Designing a nanobody against an LprI-like domain

The surface this nanobody comes to cover is a stretch of helices on a lysozyme inhibitor LprI-like N-terminal domain-containing protein from Oceanospirillales. All structures and binding outcomes here are computed, and none comes from an experiment.

Target sequence: MNKMISLLFAFVSLSAFATDAAPDCQNATTTMEINQCALLQLEMAEAEMYRYLDAALNDHEADASLVESIQLAQEAWEGYREAHCDAVYTQWRDGTIRGVMSLSCKKQLTQARTHTLWASFLITMEGESSLPEPEH

Starting nanobody: EVQLQASGGGLVQAGGSLRLSCAASRSIYDTKTTGWYRQAPGKQRELVASIKRSGRKDYPDSVKGRFAISRDNAENTVYLQMNSLKPEDTAVYYCNTETDYGLQFWGQGTQVTVSS

This is the structural model for those sequences.
Amino acid sequence: MNKMISLLFAFVSLSAFATDAAPDCQNATTTMEINQCALLQLEMAEAEMYRYLDAALNDHEADASLVESIQLAQEAWEGYREAHCDAVYTQWRDGTIRGVMSLSCKKQLTQARTHTLWASFLITMEGESSLPEPEH
Amino acid sequence: EVQLQASGGGLVQAGGSLRLSCAASRSIYDTKTTGWYRQAPGKQRELVASIKRSGRKDYPDSVKGRFAISRDNAENTVYLQMNSLKPEDTAVYYCNTETDYGLQFWGQGTQVTVSS
């Protein structure tokens, strides 16, 4: 009886925040629509990368030194992505597409990072993996 | 703009456990650090747990070994598991995010009360 009440309040969660329709990214034409779609694509790539990162940290949780090394490598990569894509933003600073170029840069680097995490930390010596090879 | 909603507080006896949830709006994870702070009446707000987007976690000595922070990226949610609760853990608990540029966003507090 009381256990079912606990399940009910868990349902007033994050889904209530998403109210507006997602943009039609196949038909985006305005600068606002194109930027929103680029941001959405980056957010999806980031969610996927963190899923693979968390799997790697979990698979190696018994090895604290390796976990720390993976985390430090991730932090260094985050700094690299920021600096590199800031350079792309600077390259396009006089154009209306500079935001899209920077977001696309971040998305591409994030997708590549996901594959690197998988290849480096999620494949066993037998070639088995807890997650599939990223489709990037 | 990030909106944060903290939940899971309540009244619990000493030695008990609670799990706090911090739900973020869909604009997540450009943040450098997400964490939990607490403030007891008449005291300064203090860090209780933090997690960087790399997964690195930090705890003050007062809660180390008893509290555990975790995240669920699919749900944009950060959790604080609080075990072996003591009366001195009684406080309002706040979740917080901090961006790379030092901007901070705070959730509403959730009250945790530990009776002896």
């Amino acid at each position: 009886m009381n256990k079912m009440i606990s399940l009910l309040f868990a349902f007033v969660s994050l889904s209530a925040f998403a109210t507006d329709a997602a943009p039609d990214c196949q038909n985006a034409t305005t600068t606002m629509e194109i930027n929103q779609c680029a941001l959405l694509q980056l957010e999806m790539a980031e969610a996927e990368m963190y899923r693979y990162l968390d799997a790697a940290l979990n698979d190696h949780e018994a090895d604290a030194s390796l976990v720390e090394s993976i985390q430090l490598a991730q932090e260094a990569w985050e700094g690299y992505r920021e600096a590199h894509c800031d350079a792309v933003y600077t390259q396009w600073r006089d154009g209306t597409i500079r935001g899209v170029m920077s977001l696309s840069c971040k998305k591409q680097l994030t997708q590549a990072r996901t594959h690197t995490l998988w290849a480096s930390f999620l494949i066993t010596m037998e070639g088995e993996s807890s997650l599939p090879e990223p489709e990037h | 703009e990030v909106q944060l909603q903290a939940s899971g507080g309540g009244l619990v006896q000493a030695g008990g456990s609670l799990r706090l949830s911090c739900a973020a709006s869909r604009s997540i994870y450009d943040t450098k650090t997400t964490g939990w702070y607490r403030q007891a009446p008449g005291k300064q707000r203090e860090l209780v747990a933090s997690i960087k987007r790399s997964g690195r976690k930090d705890y003050p000595d007062s809660v180390k070994g008893r509290f555990a922070i975790s995240r669920d990226n699919a749900e944009n949610t950060v959790y604080l598991q609080m075990n072996s609760l003591k009366p001195e853990d009684t406080a309002v608990y706040y979740c917080n995010t901090e961006t790379d540029y030092g901007l901070q966003f705070w959730g509403q507090g959730t009250q945790v009360t530990v009776s002896s």

Residues are numbered sequentially along each chain, not by an antibody scheme. Every substitution is in the binder, and each design is compared with the baseline, the best design so far. The first baseline is the starting nanobody, which has no reliably predicted position on the target.

1. What does Y29K do in CDR1, where the tyrosine has no contacts that can yet be assigned?

Result: Predicted affinity decreases, and the baseline stays. The lysine variant also lacks a reliable placement, so contacts cannot explain the difference.

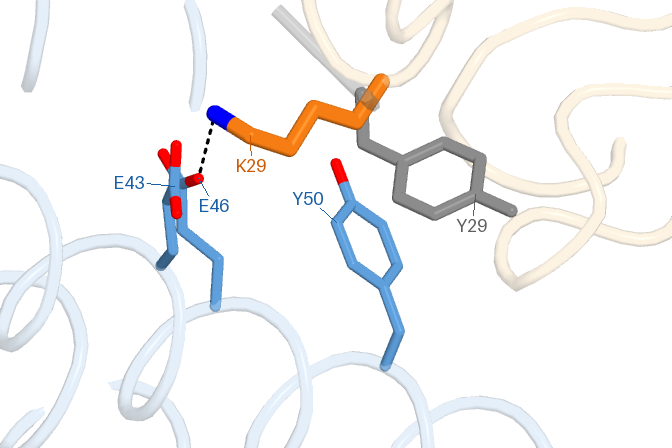
Y29K near target E43, E46 and Y50, with the old side chain gray, the new one orange and target residues blue. Here and below, any dashes link polar atoms that lie close in one sampled model; the text follows the consensus of the predictions, so the two can differ.

2. How does G102D fare in CDR3, where the glycine likewise has no known partner?

Result: The substitution is predicted to strengthen binding and joins the baseline. D102 makes no lasting contact with the target, so any benefit is probably indirect, perhaps through a less flexible loop.

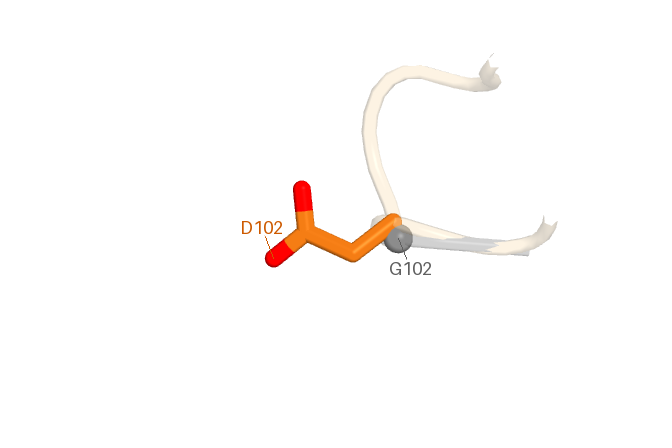
G102D, with no target residue near enough to be drawn.

3. What follows from D30K+G55A? In CDR1, D30 lies near the like-charged target E46, while in CDR2 the G55 backbone hydrogen-bonds to target Q71.

Result: The calculation favors the pair, and both are kept. K30 rests against target E43 and forms a salt bridge with it, and A55 retains the backbone bond. Binder Y29 gains packing against target E46 and A47, while binder S54 loses its packing against target Q71. Exchanging repulsion for attraction is a plausible reason, though neither substitution is tested alone.

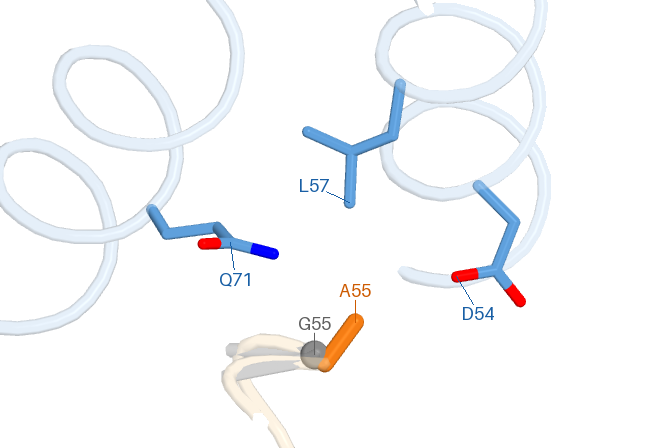
G55A with target D54, L57 and Q71.

4. What is the effect of K52R+R56K in CDR2? K52 only grazes target E75, whereas R56 forms a salt bridge with it and lies against target Q71 and L72.

Result: The predicted effect is strongly negative, and the baseline stands. The binder can no longer be placed reliably. Both charges are preserved, which suggests that side-chain shape matters: lysine lacks arginine's broad, flat group of hydrogen-bond donors. This design cannot separate the two positions.

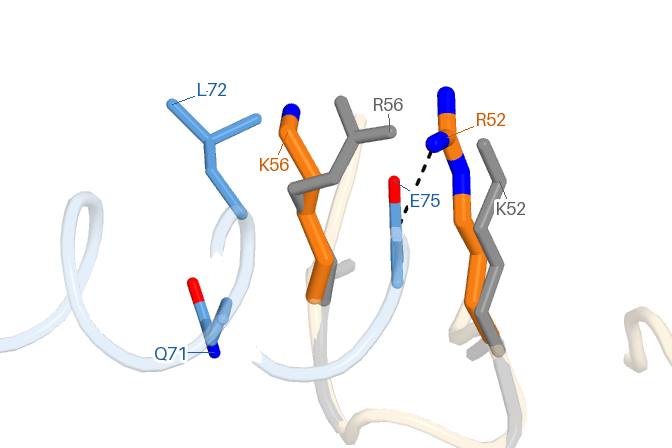
K52R+R56K with target Q71, L72 and E75.

5. How does Y29I+R56I compare? Y29 hydrogen-bonds to the backbone of target E43 and packs against target E46, A47 and Y50. R56 has its salt bridge to target E75 and its packing on Q71 and L72.

Result: The pair is expected to hurt binding greatly and is dropped. No dependable pose remains. Isoleucine offers neither an aromatic face nor a charge, so either loss could be responsible.

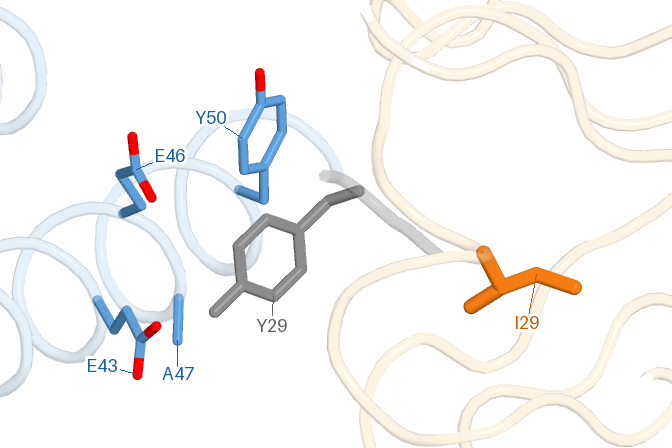
Y29I with target E43, E46, A47 and Y50.

6. What happens with Y29F+S54K? Y29 has the contacts just described, and S54 in CDR2 sits against target Q74 and E75, hydrogen-bonding to the latter.

Result: Predicted affinity falls sharply, so neither is kept. The binder's position becomes uncertain. Phenylalanine lacks the tyrosine's hydrogen-bonding group, and lysine may be too long for the serine's site, but their shares are unknown.

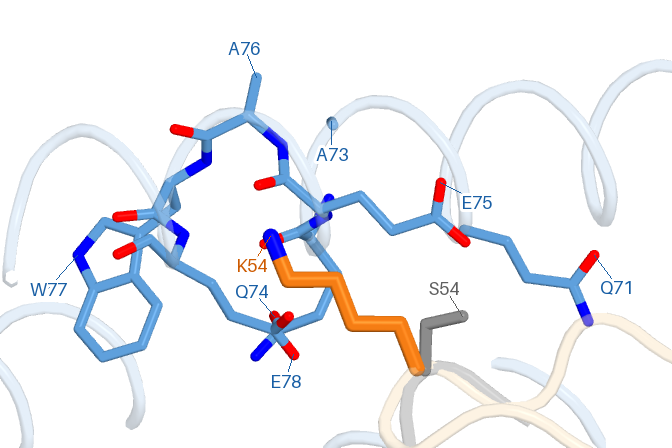
S54K with target residues including Q74, E75 and E78.

7. What does K30R+S54K do? K30 holds the salt bridge with target E43, and S54 the hydrogen bond with target E75.

Result: The calculation strongly disfavors this design, and the baseline is unchanged. Again there is no trustworthy pose. Arginine could in principle keep the salt bridge, so suspicion falls on S54K, shared with design 6.

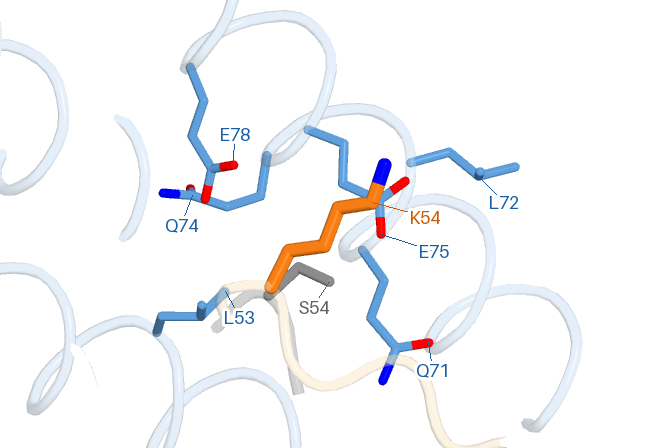
S54K with target residues including Q71, Q74 and E75.

8. How does Y29W+L103E fare? Y29 bonds to the target E43 backbone and packs on E46, A47 and Y50, while L103 in CDR3 has no consistent contact.

Result: Predicted affinity increases, and both enter the baseline. W29 gives up the backbone bond but still packs on the same three target residues, and E103 finds no steady partner. The larger ring may cover this patch better, although an indirect contribution from L103E cannot be excluded.

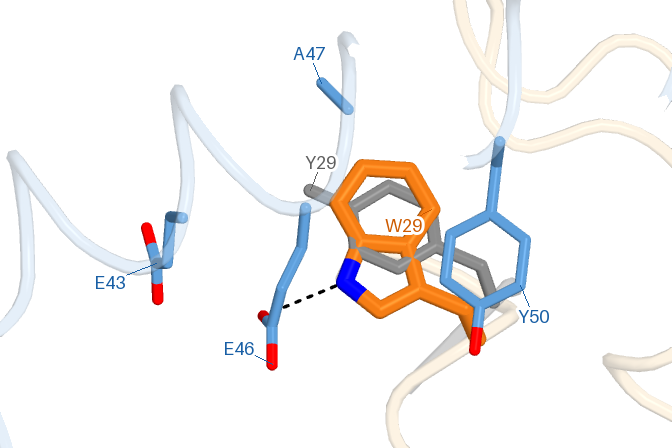
Y29W with target E43, E46, A47 and Y50.

9. What comes of R53K+S54K in CDR2? R53 lies against target Y50 and E78 and forms a salt bridge with E78. S54 contacts target Q74 and E75.

Result: These substitutions are predicted to weaken binding severely and are discarded. The model cannot settle on a pose. S54K now shows this pattern with three different partners, suggesting that added positive charge does not make up for a poor fit, though R53K may also contribute.

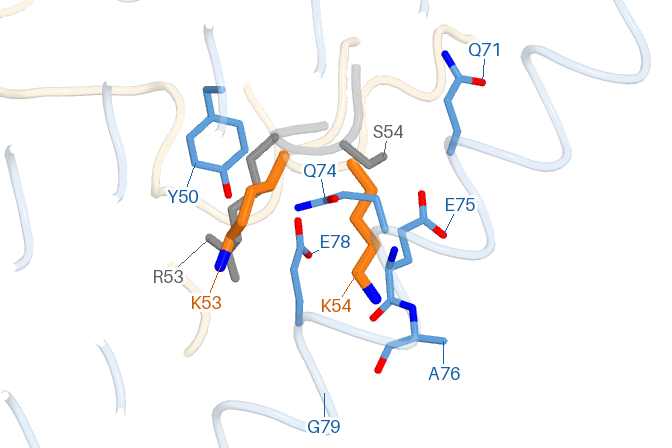
R53K+S54K with target residues including Y50, Q74, E75 and E78.

10. What is the effect of I28L, at a CDR1 position with no steady target contact?

Result: It is expected to help binding and is carried forward. L28 has no steady contact either, so the interface offers no explanation. It may influence how the loop presents binder W29 and K30.

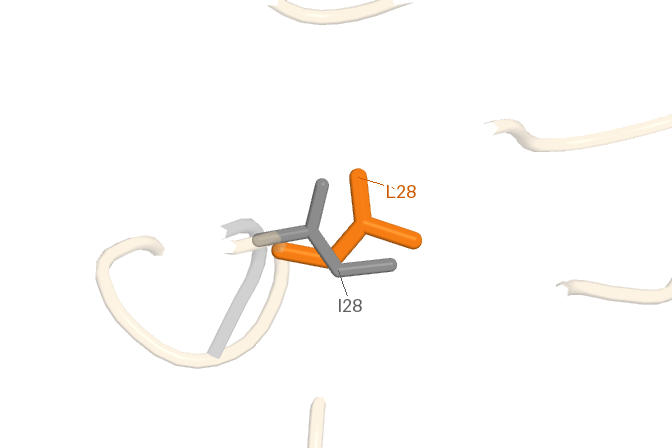
I28L, with no target residue within drawing range.

11. What does R56D do, where the arginine packs on target Q71, L72 and E75 and forms a salt bridge with E75?

Result: The predicted effect is large and negative, so R56 stays. The variant has no reliable placement. Aspartate would remove the salt bridge and face a glutamate with like charge. Together with the lysine and isoleucine variants, this points to a need for both arginine's charge and its shape.

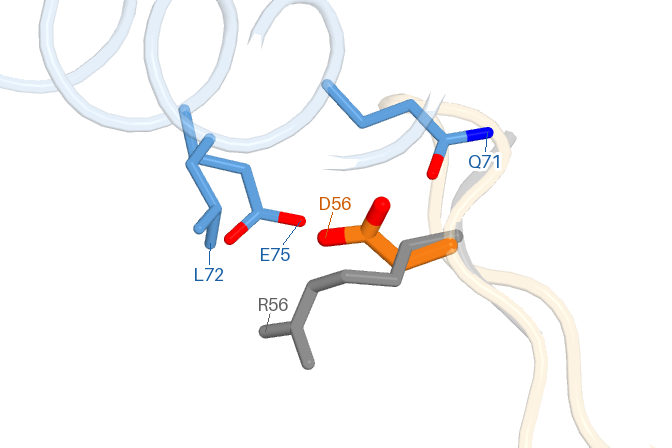
R56D with target Q71, L72 and E75.

12. How does R53F+A55T compare? R53 packs on target Y50 and pairs with E78, and the A55 backbone bonds to target Q71.

Result: The pair is heavily disfavored by the calculation and is not kept. The pose becomes uncertain. Phenylalanine cannot form the salt bridge, and threonine adds bulk where the backbone approaches the target, so either may be the cause.

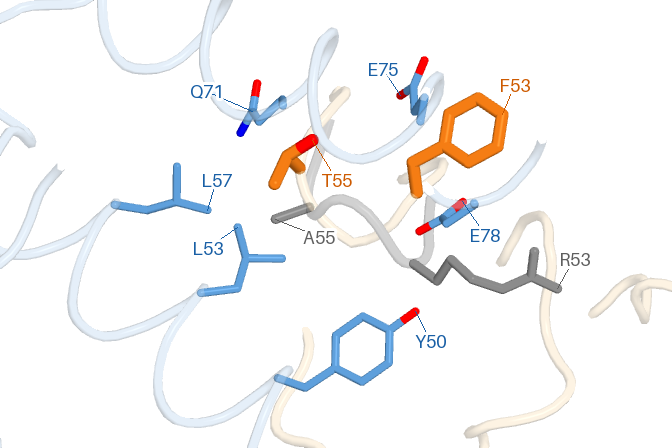
R53F+A55T with target residues including Y50, Q71 and E78.

13. What follows from T33S+K52R? T33 in CDR1 has no lasting target contact, and K52 only brushes target E75.

Result: This design is predicted to strengthen binding and becomes the baseline. R52 forms a salt bridge with target E75, while S33 still has no steady partner. Arginine's longer reach is a likely reason, though T33S may play a part. This also makes R56K the likelier cause of the loss in design 4.

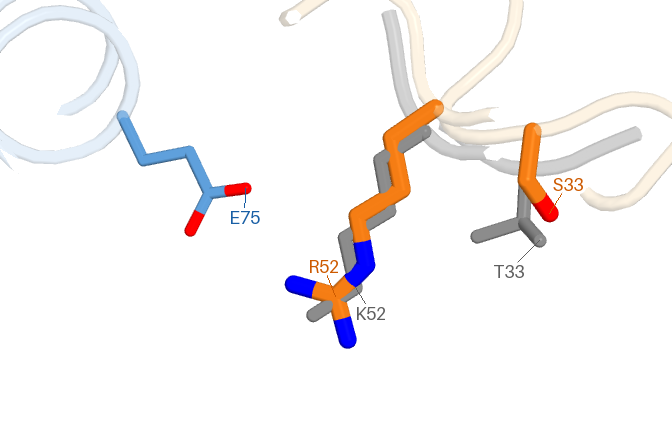
T33S+K52R with target E75.

14. What does A55T do alone, at the residue whose backbone bonds to target Q71?

Result: Predicted affinity drops steeply, and A55 is retained. No reliable pose is found. Glycine and alanine both support the backbone bond, so the branched threonine may crowd the site or distort the turn. It could account for design 12 by itself.

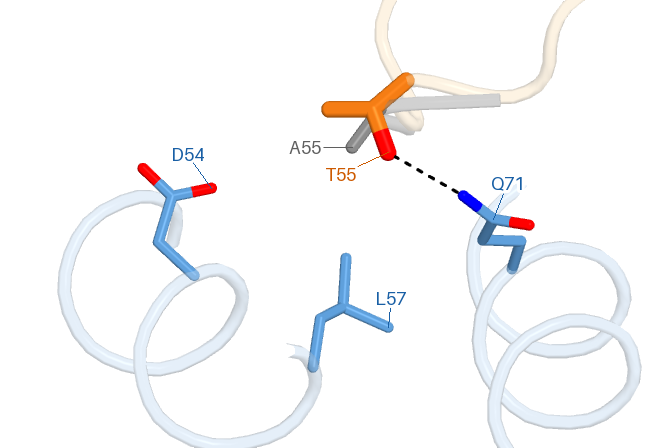
A55T with target D54, L57 and Q71.

15. What is the effect of R53E+S54A? R53 contacts target Y50 and E78, and S54 hydrogen-bonds to target E75 while packing on it and Q74.

Result: The pair is expected to hurt binding badly, and the baseline holds. The binder adopts a different pose, in which E53 forms salt bridges with target R81 and K106 but lies near the like-charged E46. A54 packs on target E78 and E82. Reversing the charge and removing the hydroxyl probably undo the original fit, and the new contacts apparently do not compensate.

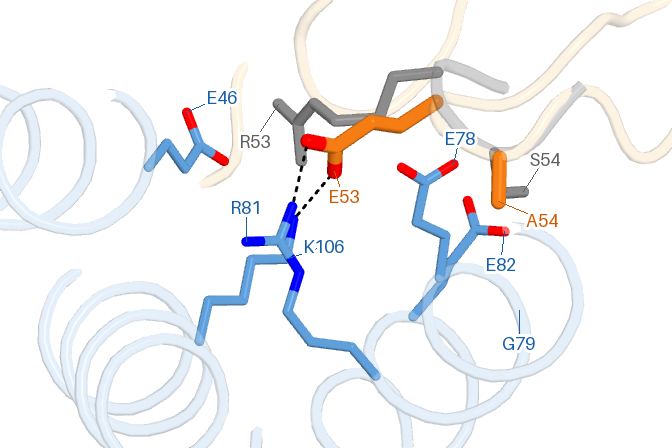
R53E+S54A with target residues including E46, E78, R81 and K106.

The best overall is design 13, which carries I28L+Y29W+D30K+T33S+K52R+G55A+G102D+L103E. Its interface is modelled with confidence, and its predicted binding is far stronger than that of the start.

Final nanobody: EVQLQASGGGLVQAGGSLRLSCAASRSLWKTKSTGWYRQAPGKQRELVASIRRSARKDYPDSVKGRFAISRDNAENTVYLQMNSLKPEDTAVYYCNTETDYDEQFWGQGTQVTVSS

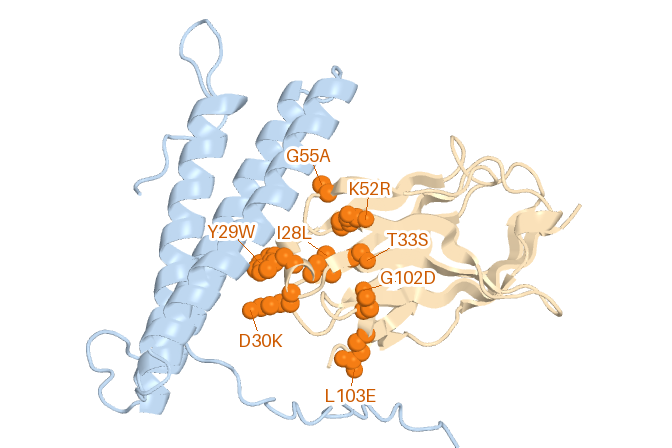
The whole final complex, with the target pale blue, the binder pale orange and side chains that differ from the start as orange spheres.

The predictions favor a binder that meets this acidic surface with well-placed positive charges. In CDR2, that means arginines at 52 and 56 for target E75, and at 53 for target E78 and Y50. Binder K30 pairs with target E43, and framework R71, which is never varied, pairs with target D54.

Shape appears to matter as well. The calculation favors a large aromatic residue at binder position 29, where tryptophan covers target E46, A47 and Y50 and, in the final model, hydrogen-bonds to E46. It favors small residues between the CDR2 arginines: serine at 54 to bond with target E75, and alanine at 55, whose backbone meets target Q71.

The predictions argue against acidic side chains at binder positions 30, 53 and 56, against lysine at 54 or in place of R56, and against threonine at 55. Of these, only aspartate at 56 and threonine at 55 are tested alone.